Reading the interface of a minibinder for a bacterial imine deaminase

The starting design is a 78-residue minibinder that lays its strands across helices and a neighbouring loop of the target, a bacterial reactive intermediate/imine deaminase. All structures and binding effects described here are computed predictions; none is measured.

Target sequence: MVRKQIRPETGPKSVGPYSMGLLIDNTVYVSGQLPIDATSNLVAEDIVKQTIQTIENMEHILEASGLSLSDVVKTTVYLTDFEDFDKMNQMYAIYFSYPYPARSCIEVSRLPKNAKISIECVAIAREDMEFEEEDDEACEGCCCD

Starting binder sequence: QRIKNSVIIEEKIGDTTFSYFWRIKRPDRIVVTEISNGKQILYIFEGDKPAEVFGGSASDSYITRLKERAIEKVKANQ

Predicted complex (target, then binder):
């Protein structure tokens, strides 16, 4: 079983006991992304900019493992105010395409950083993708010494 | 308005608000929202693909005109 933490070289980093992304065999789980820049600062007060940044943070994590947003099969969208749903949905619609991920959208009391939105997702690697397992120092040049 | 990697243009025609959104790298894929009386209709245009429409319906001629308008917005804001 492949089990690998995804650690992009750039962008927001985990600040606690959780993975930004976790690869299990052919499935990638992406933690709830926030609309923050690489210095962990909220990018703007408005939902449009926050949605764009949140999805692009998610995209960045997927790309670090060779996946793209087209590999996403499930999203969960957290909003602090459903009055923001239509604007969120417009931004969301540019990033995801047919066949669309299954989606839940839920209103919550608060999000970290006083964000208006957070999105988590599950992605499935394409059948032709291969992921390198962590090398053991004893297995040089092949998968069988 | 230009946001780091994308453009959003709003216009109001009568009681209807139109919003046009695209990524700067992908100007051939445009999301248009039509909001009237709190109800949103989404139109998704991408190259020569058939348009996708969510939240309502529209005639083929209306969709064609809306696509042409969306493309004009992209050209005017590049």
């Amino acid at each position: 079983m492949v089990r690998k933490q995804i650690r992009p070289e750039t962008g927001p980093k985990s600040v606690g006991p959780y993975s930004m992304g976790l690869l299990i065999d052919n499935t990638v789980y992406v933690s709830g992304q926030l609309p923050i820049d690489a210095t962990s600062n909220l990018v703007a007060e408005d939902i449009v900019k926050q949605t764009i940044q949140t999805i692009e943070n998610m995209e960045h994590i997927l790309e670090a493992s060779g996946l793209s947003l087209s590999d996403v099969v499930k999203t969960t969208v957290y909003l602090t105010d459903f009055e923001d749903f239509d604007k969120m949905n417009q931004m969301y619609a540019i990033y995801f395409s047919y066949p669309y991920p299954a989606r839940s959208c839920i209103e919550v009391s608060r999000l970290p950083k006083n964000a208006k939105i957070s999105i988590e997702c599950v992605a499935i690697a394409r059948e032709d993708m291969e992921f390198e397992e962590e090398d053991d120092e004893a297995c040089e040049g092949c998968c069988c010494d | 308005q230009r946001i780091k990697n994308s453009v959003i243009i709003e216009e109001k025609i009568g009681d209807t608000t139109f919003s046009y959104f695209w990524r700067i790298k992908r100007p051939d894929r445009i999301v248009v929202t039509e909001i009237s009386n709190g109800k949103q209709i989404l139109y998704i245009f991408e190259g020569d693909k058939p348009a996708e429409v969510f939240g309502g319906s529209a005639s083929d001629s209306y969709i064609t005109r809306l696509k042409e308008r969306a493309i004009e917005k992209v050209k005017a804001n590049q």

At the centre, binder F21 rests against a hydrophobic patch formed by target I52, M91, I94 and Y95, with binder I3, I8 and V31 packing around it. Binder R23 pairs with target E56 and E59, and binder R29 hydrogen-bonds to the target backbone where a helix ends. Binder S19 and T33 meet target Q90, while binder E52 and F54 lie against Y100 in the target loop. This design is the first running best.

Problem: Is the R23Y mutant predicted to be a stronger binder?

Solution: No, it is predicted to be far weaker. On strand 3, the arginine forms salt bridges with target E56 and E59 and lies along I94 and Y95. Tyrosine has no positive charge to offer the glutamates, a likely reason the mutant cannot be placed reliably on the target.

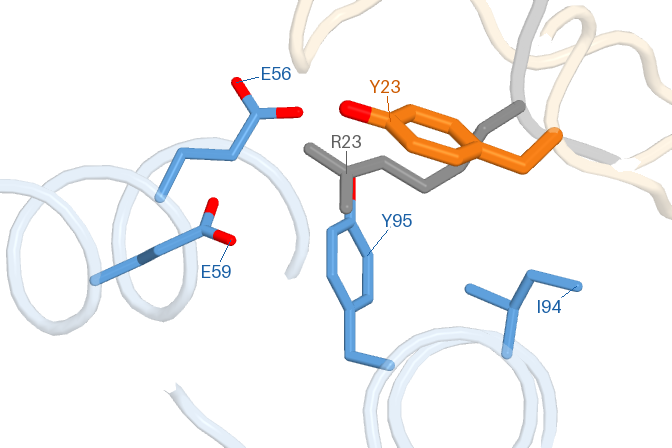
R23Y beside target E56, E59, I94 and Y95, with the old side chain gray, the new one orange and target residues blue. These views use one predicted model apiece and draw its polar contacts as dashes; the text counts only contacts that most of the models share.

Problem: Would the L42V mutant outcompete the running best for the target?

Solution: No, it is expected to lose. L42, on strand 5, only grazes target N89, Q90 and A93, and the shorter valine makes no lasting contact. Even that light touch seems worth having.

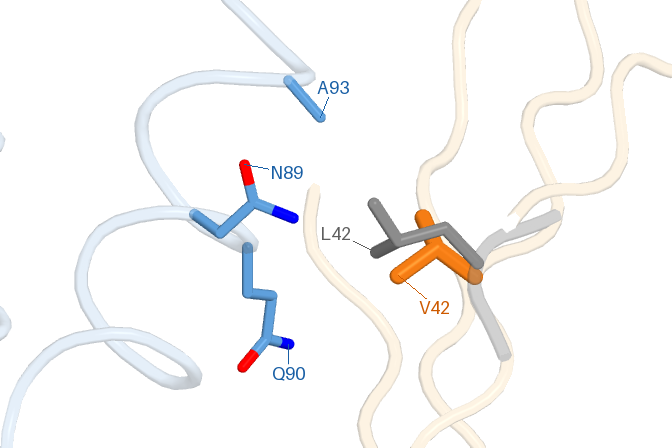
L42V with target N89, Q90 and A93.

Problem: Can the I8W/F21Q mutant out-bind the running best?

Solution: No, it falls short in the prediction. On strand 2, tryptophan meets target V48 where isoleucine meets M91. On strand 3, glutamine retains only M91 of the phenylalanine's four target partners, and binder R29 lets go of target I94 while gaining a hydrogen bond to Y100. Poorer coverage of the hydrophobic patch may be the cost, but neither substitution can be singled out.

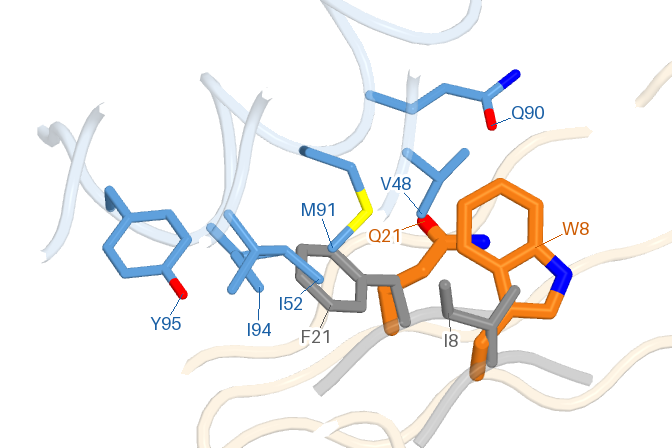
I8W/F21Q with target V48, I52, Q90, M91, I94 and Y95.

Problem: V31L: keep or toss, as far as binding goes?

Solution: Toss; predicted binding worsens. V31, on strand 4, sits against target A93 and I94, whereas leucine contacts Q90 and I94. Binder K25 gains salt bridges to target E59 and E63, but binder S19 loses its hydrogen bond to target Q90, and binder R23 comes off target I94. The longer side chain may push its neighbours out of place.

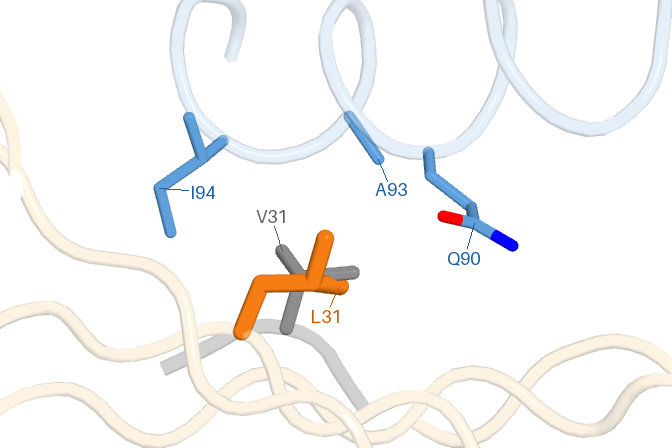
V31L with target Q90, A93 and I94.

Problem: Is the R23N/Q40M mutant a stronger binder?

Solution: No, it is modelled as weaker. The short, neutral asparagine only brushes target E56, I94 and Y95, without the arginine's salt bridges. Methionine, on strand 5, lies against target D86 and Q90 but gives up a hydrogen bond to the D86 backbone. Binder K4 picks up a salt bridge to target E56, apparently too little compensation. Either substitution could contribute to the loss.

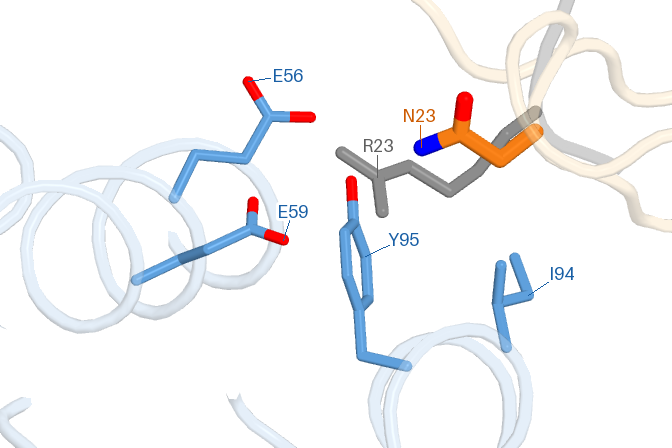
R23N with target E56, E59, I94 and Y95.

Problem: Would the R23A mutant beat the running best in a contest for the target?

Solution: No, it is predicted to lose by a wide margin, and no dependable bound arrangement emerges. Alanine is too small to crowd anything, so bulk cannot be the common fault at this position. The simplest inference is that arginine's charge and reach are needed beside target E56 and E59.

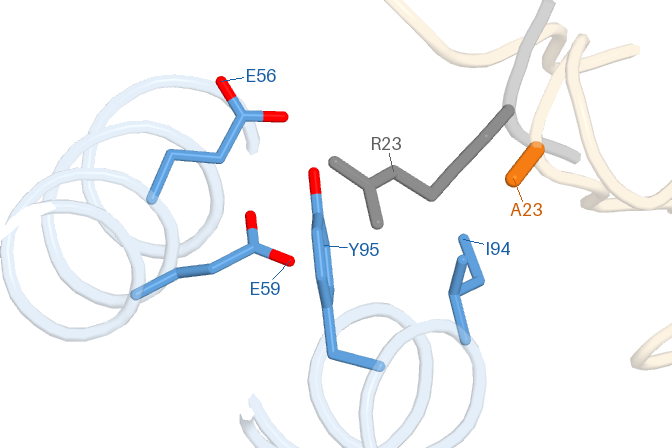
R23A with target E56, E59, I94 and Y95.

Problem: Can the F21H mutant bind more tightly than the running best?

Solution: No, its computed binding falls far short. The phenylalanine touches target I52, M91, I94 and Y95, but the mutant's position on the target is too uncertain to yield contacts. Histidine keeps a bulky ring and adds polar nitrogens, which may be costly to bury among these hydrophobic side chains.

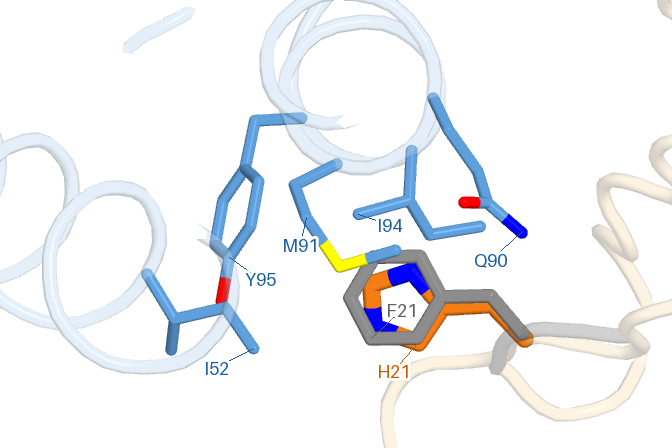
F21H with target I52, Q90, M91, I94 and Y95.

Problem: F21A: keep or toss?

Solution: Keep; predicted binding improves greatly. Alanine touches target Q90 and gives up the ring's hydrophobic contacts. Elsewhere, binder K4 gains a hydrogen bond to target Q53 and a salt bridge to E56, while binder R23 loses its own bridge to E56 and binder R29 leaves target I94. These contacts hardly explain so large a gain. Perhaps the ring crowds the interface, and a methyl group lets the sheet settle without burying a polar group, as histidine or glutamine would. F21A becomes the running best.

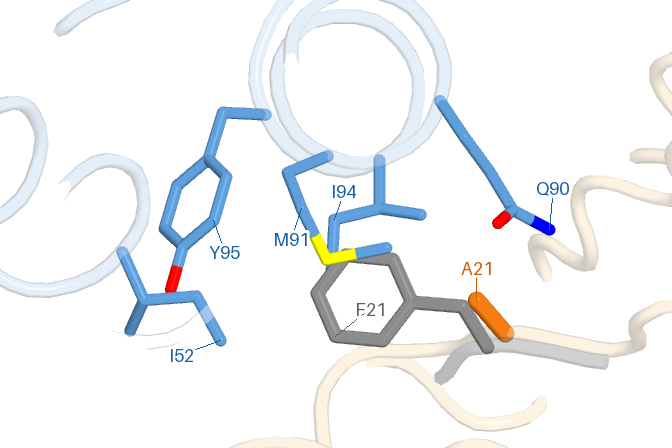
F21A with target I52, Q90, M91, I94 and Y95.

Problem: Does adding I44M make a stronger binder?

Solution: No, it makes a weaker one in the prediction. I44, on strand 5, skims target A93 and Y100, while methionine presses against A93. Hydrogen bonds appear from binder R29 and T33, but binder A21 loses its packing against target Q90 and binder S19 its backbone hydrogen bond there. The extra length may disturb how strand 3 sits.

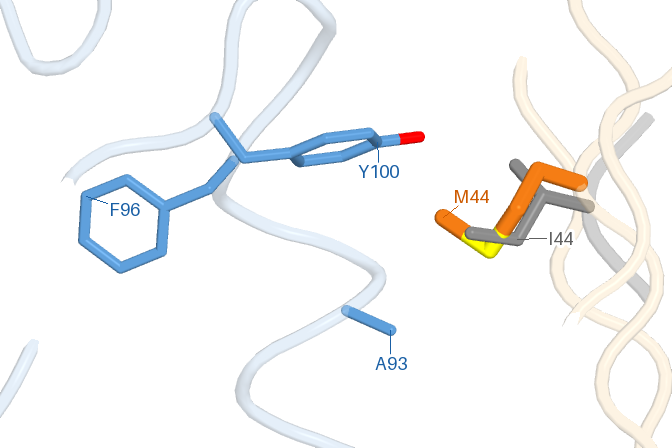
I44M with target A93, F96 and Y100.

Problem: Would the I44M/E52K mutant outcompete the running best?

Solution: No, it is expected to lose heavily. Methionine here contacts target A93 and Y100. On strand 6, lysine lies against target Y98 and Y100 but lacks the glutamate's hydrogen bond to Y100. Since I44M alone costs less, E52K probably adds to the damage, perhaps because lysine cannot accept a hydrogen bond from a tyrosine hydroxyl.

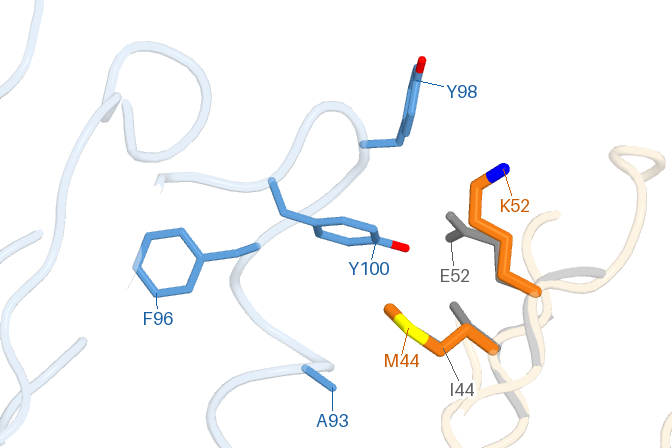
I44M/E52K with target A93, F96, Y98 and Y100.

Problem: Can the L42Y mutant out-bind the running best?

Solution: No, it is predicted to fall short. Tyrosine turns leucine's light touch into packing against target N89 and Q90 and adds a hydrogen bond to D86. Elsewhere, however, binder K4 loses its salt bridge to target E56. The local contacts do not explain the decline, though the large ring may shift the binder as a whole.

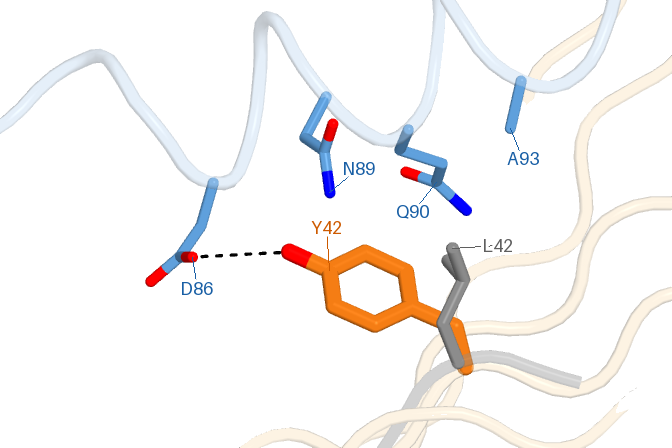
L42Y with target D86, N89, Q90 and A93.

Problem: S36K/I44V: keep or toss, in terms of binding?

Solution: Keep; modelled binding improves. Position 36, on strand 4, makes no persistent target contact as either serine or lysine. Valine at 44 still skims target Y100 but withdraws from A93, against which binder L42 now settles. The smaller side chain may allow a closer fit, although the credit cannot be divided. Both substitutions join F21A in the running best.

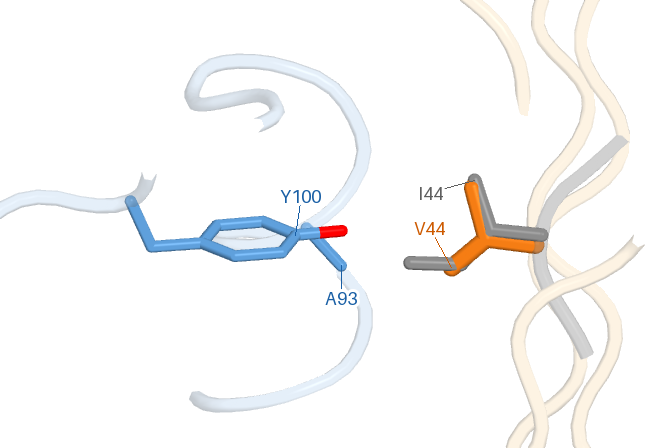
I44V with target A93 and Y100.

Problem: Is the S6V mutant a stronger binder?

Solution: Yes, it is predicted to be stronger. Serine, on strand 2, hydrogen-bonds to target Y95, whereas valine nestles against both I52 and Y95. Covering this hydrophobic surface appears to be worth more than the polar bond, and valine's branched shape also suits a strand. S6V is carried forward.

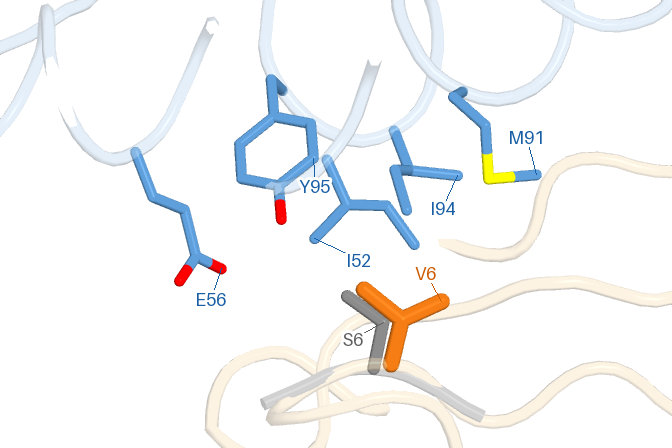
S6V with target I52, E56, M91, I94 and Y95.

Problem: Would the V6Y mutant win the target from the running best?

Solution: No, the prediction has it losing. Tyrosine keeps the contact with target I52 but loses Y95. Binder I3 also comes away from target K49 and I52, and binder K4 loses its hydrogen bond to target Q53. Despite new contacts from binder N5 and K25, the ring seems too large, prying the start of the binder chain away.

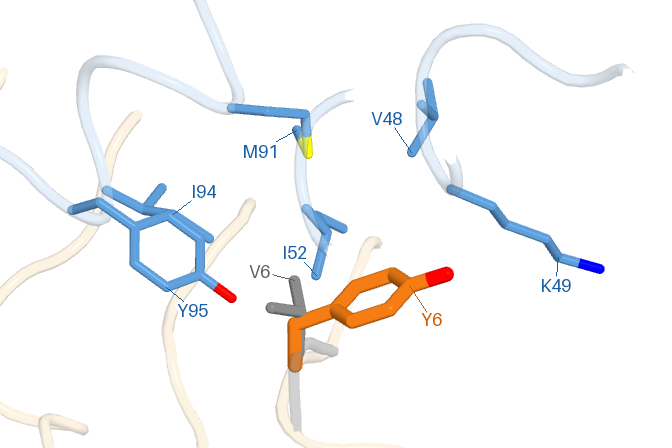
V6Y with target V48, K49, I52, M91, I94 and Y95.

Problem: Can the T33Q mutant out-bind the running best?

Solution: No, the two roughly tie in computed binding. Both side chains rest on target Q90 from strand 4. Binder Q40 gains hydrogen bonds to target N89 and the D86 backbone, while binder A21 and V31 lose their packing against target Q90. The changes may simply cancel, and the running best keeps T33.

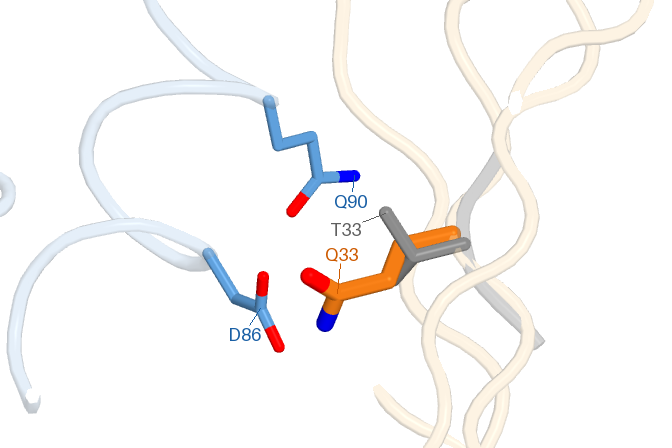
T33Q with target D86 and Q90.

Problem: I8L/L42F: keep or toss?

Solution: Toss; predicted binding worsens sharply. Leucine at 8 only brushes target Q90 and M91, where isoleucine packs against M91. Phenylalanine at 42 keeps target N89 but loses A93, and binder V31 loses its packing and backbone hydrogen bond with target Q90. Both substitutions stay hydrophobic, so shape is the likely trouble, though their separate shares are unknown.

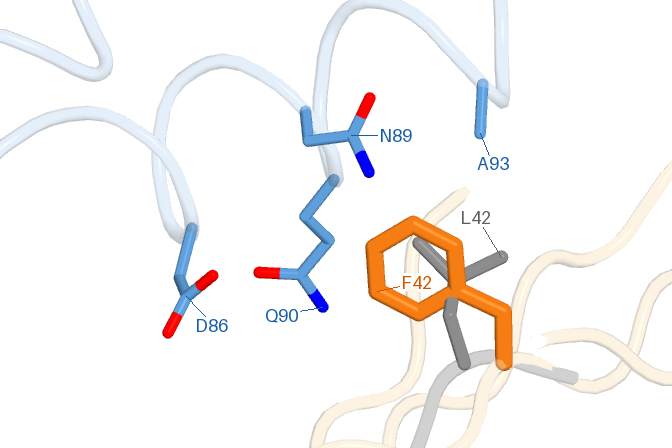
L42F with target D86, N89, Q90 and A93.

The best design overall is S6V/F21A/S36K/I44V, predicted to bind far better than the start, with a confidently modelled interface.

Final binder sequence: QRIKNVVIIEEKIGDTTFSYAWRIKRPDRIVVTEIKNGKQILYVFEGDKPAEVFGGSASDSYITRLKERAIEKVKANQ

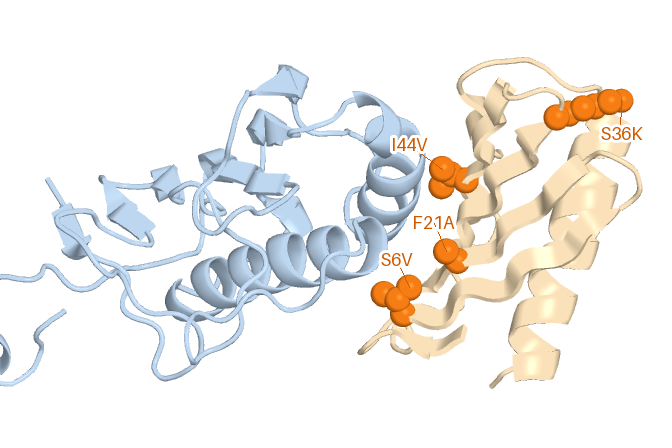
The whole final complex, with the target pale blue, the binder pale orange and the side chains that differ from the start as orange spheres.

For this target, the predictions favor compact nonpolar side chains facing the helices. On the binder, that means alanine at 21 against target Q90 and I94, valine at 6 against I52 and Y95, and valine at 31 against Q90, A93 and I94. Binder I3 and I8 extend the packing to target K49, I52 and M91. Leucine at binder 42 suits target N89 and A93 better than the shorter or aromatic alternatives tried. Valine at binder 44 is favored too, though it is tested only alongside S36K.

Around this core, the predictions favor specific polar partners. The best supported is binder R23, which reaches both target E56 and E59 in the final model. Binder E52 appears useful as a hydrogen-bond partner for target Y100. Binder K4 and N5 also engage target E56, binder S19 bonds to target Q90, and binder R29 holds the target backbone at A93 and F96, though none of these four is varied. Binder position 33 accepts threonine or glutamine.

The predictions argue against replacing binder R23, putting rings at binder 6, 21 or 42, lengthening the side chain at 31 or 44, and reversing the charge at 52. On this surface, a larger side chain that gains a local contact often costs others elsewhere.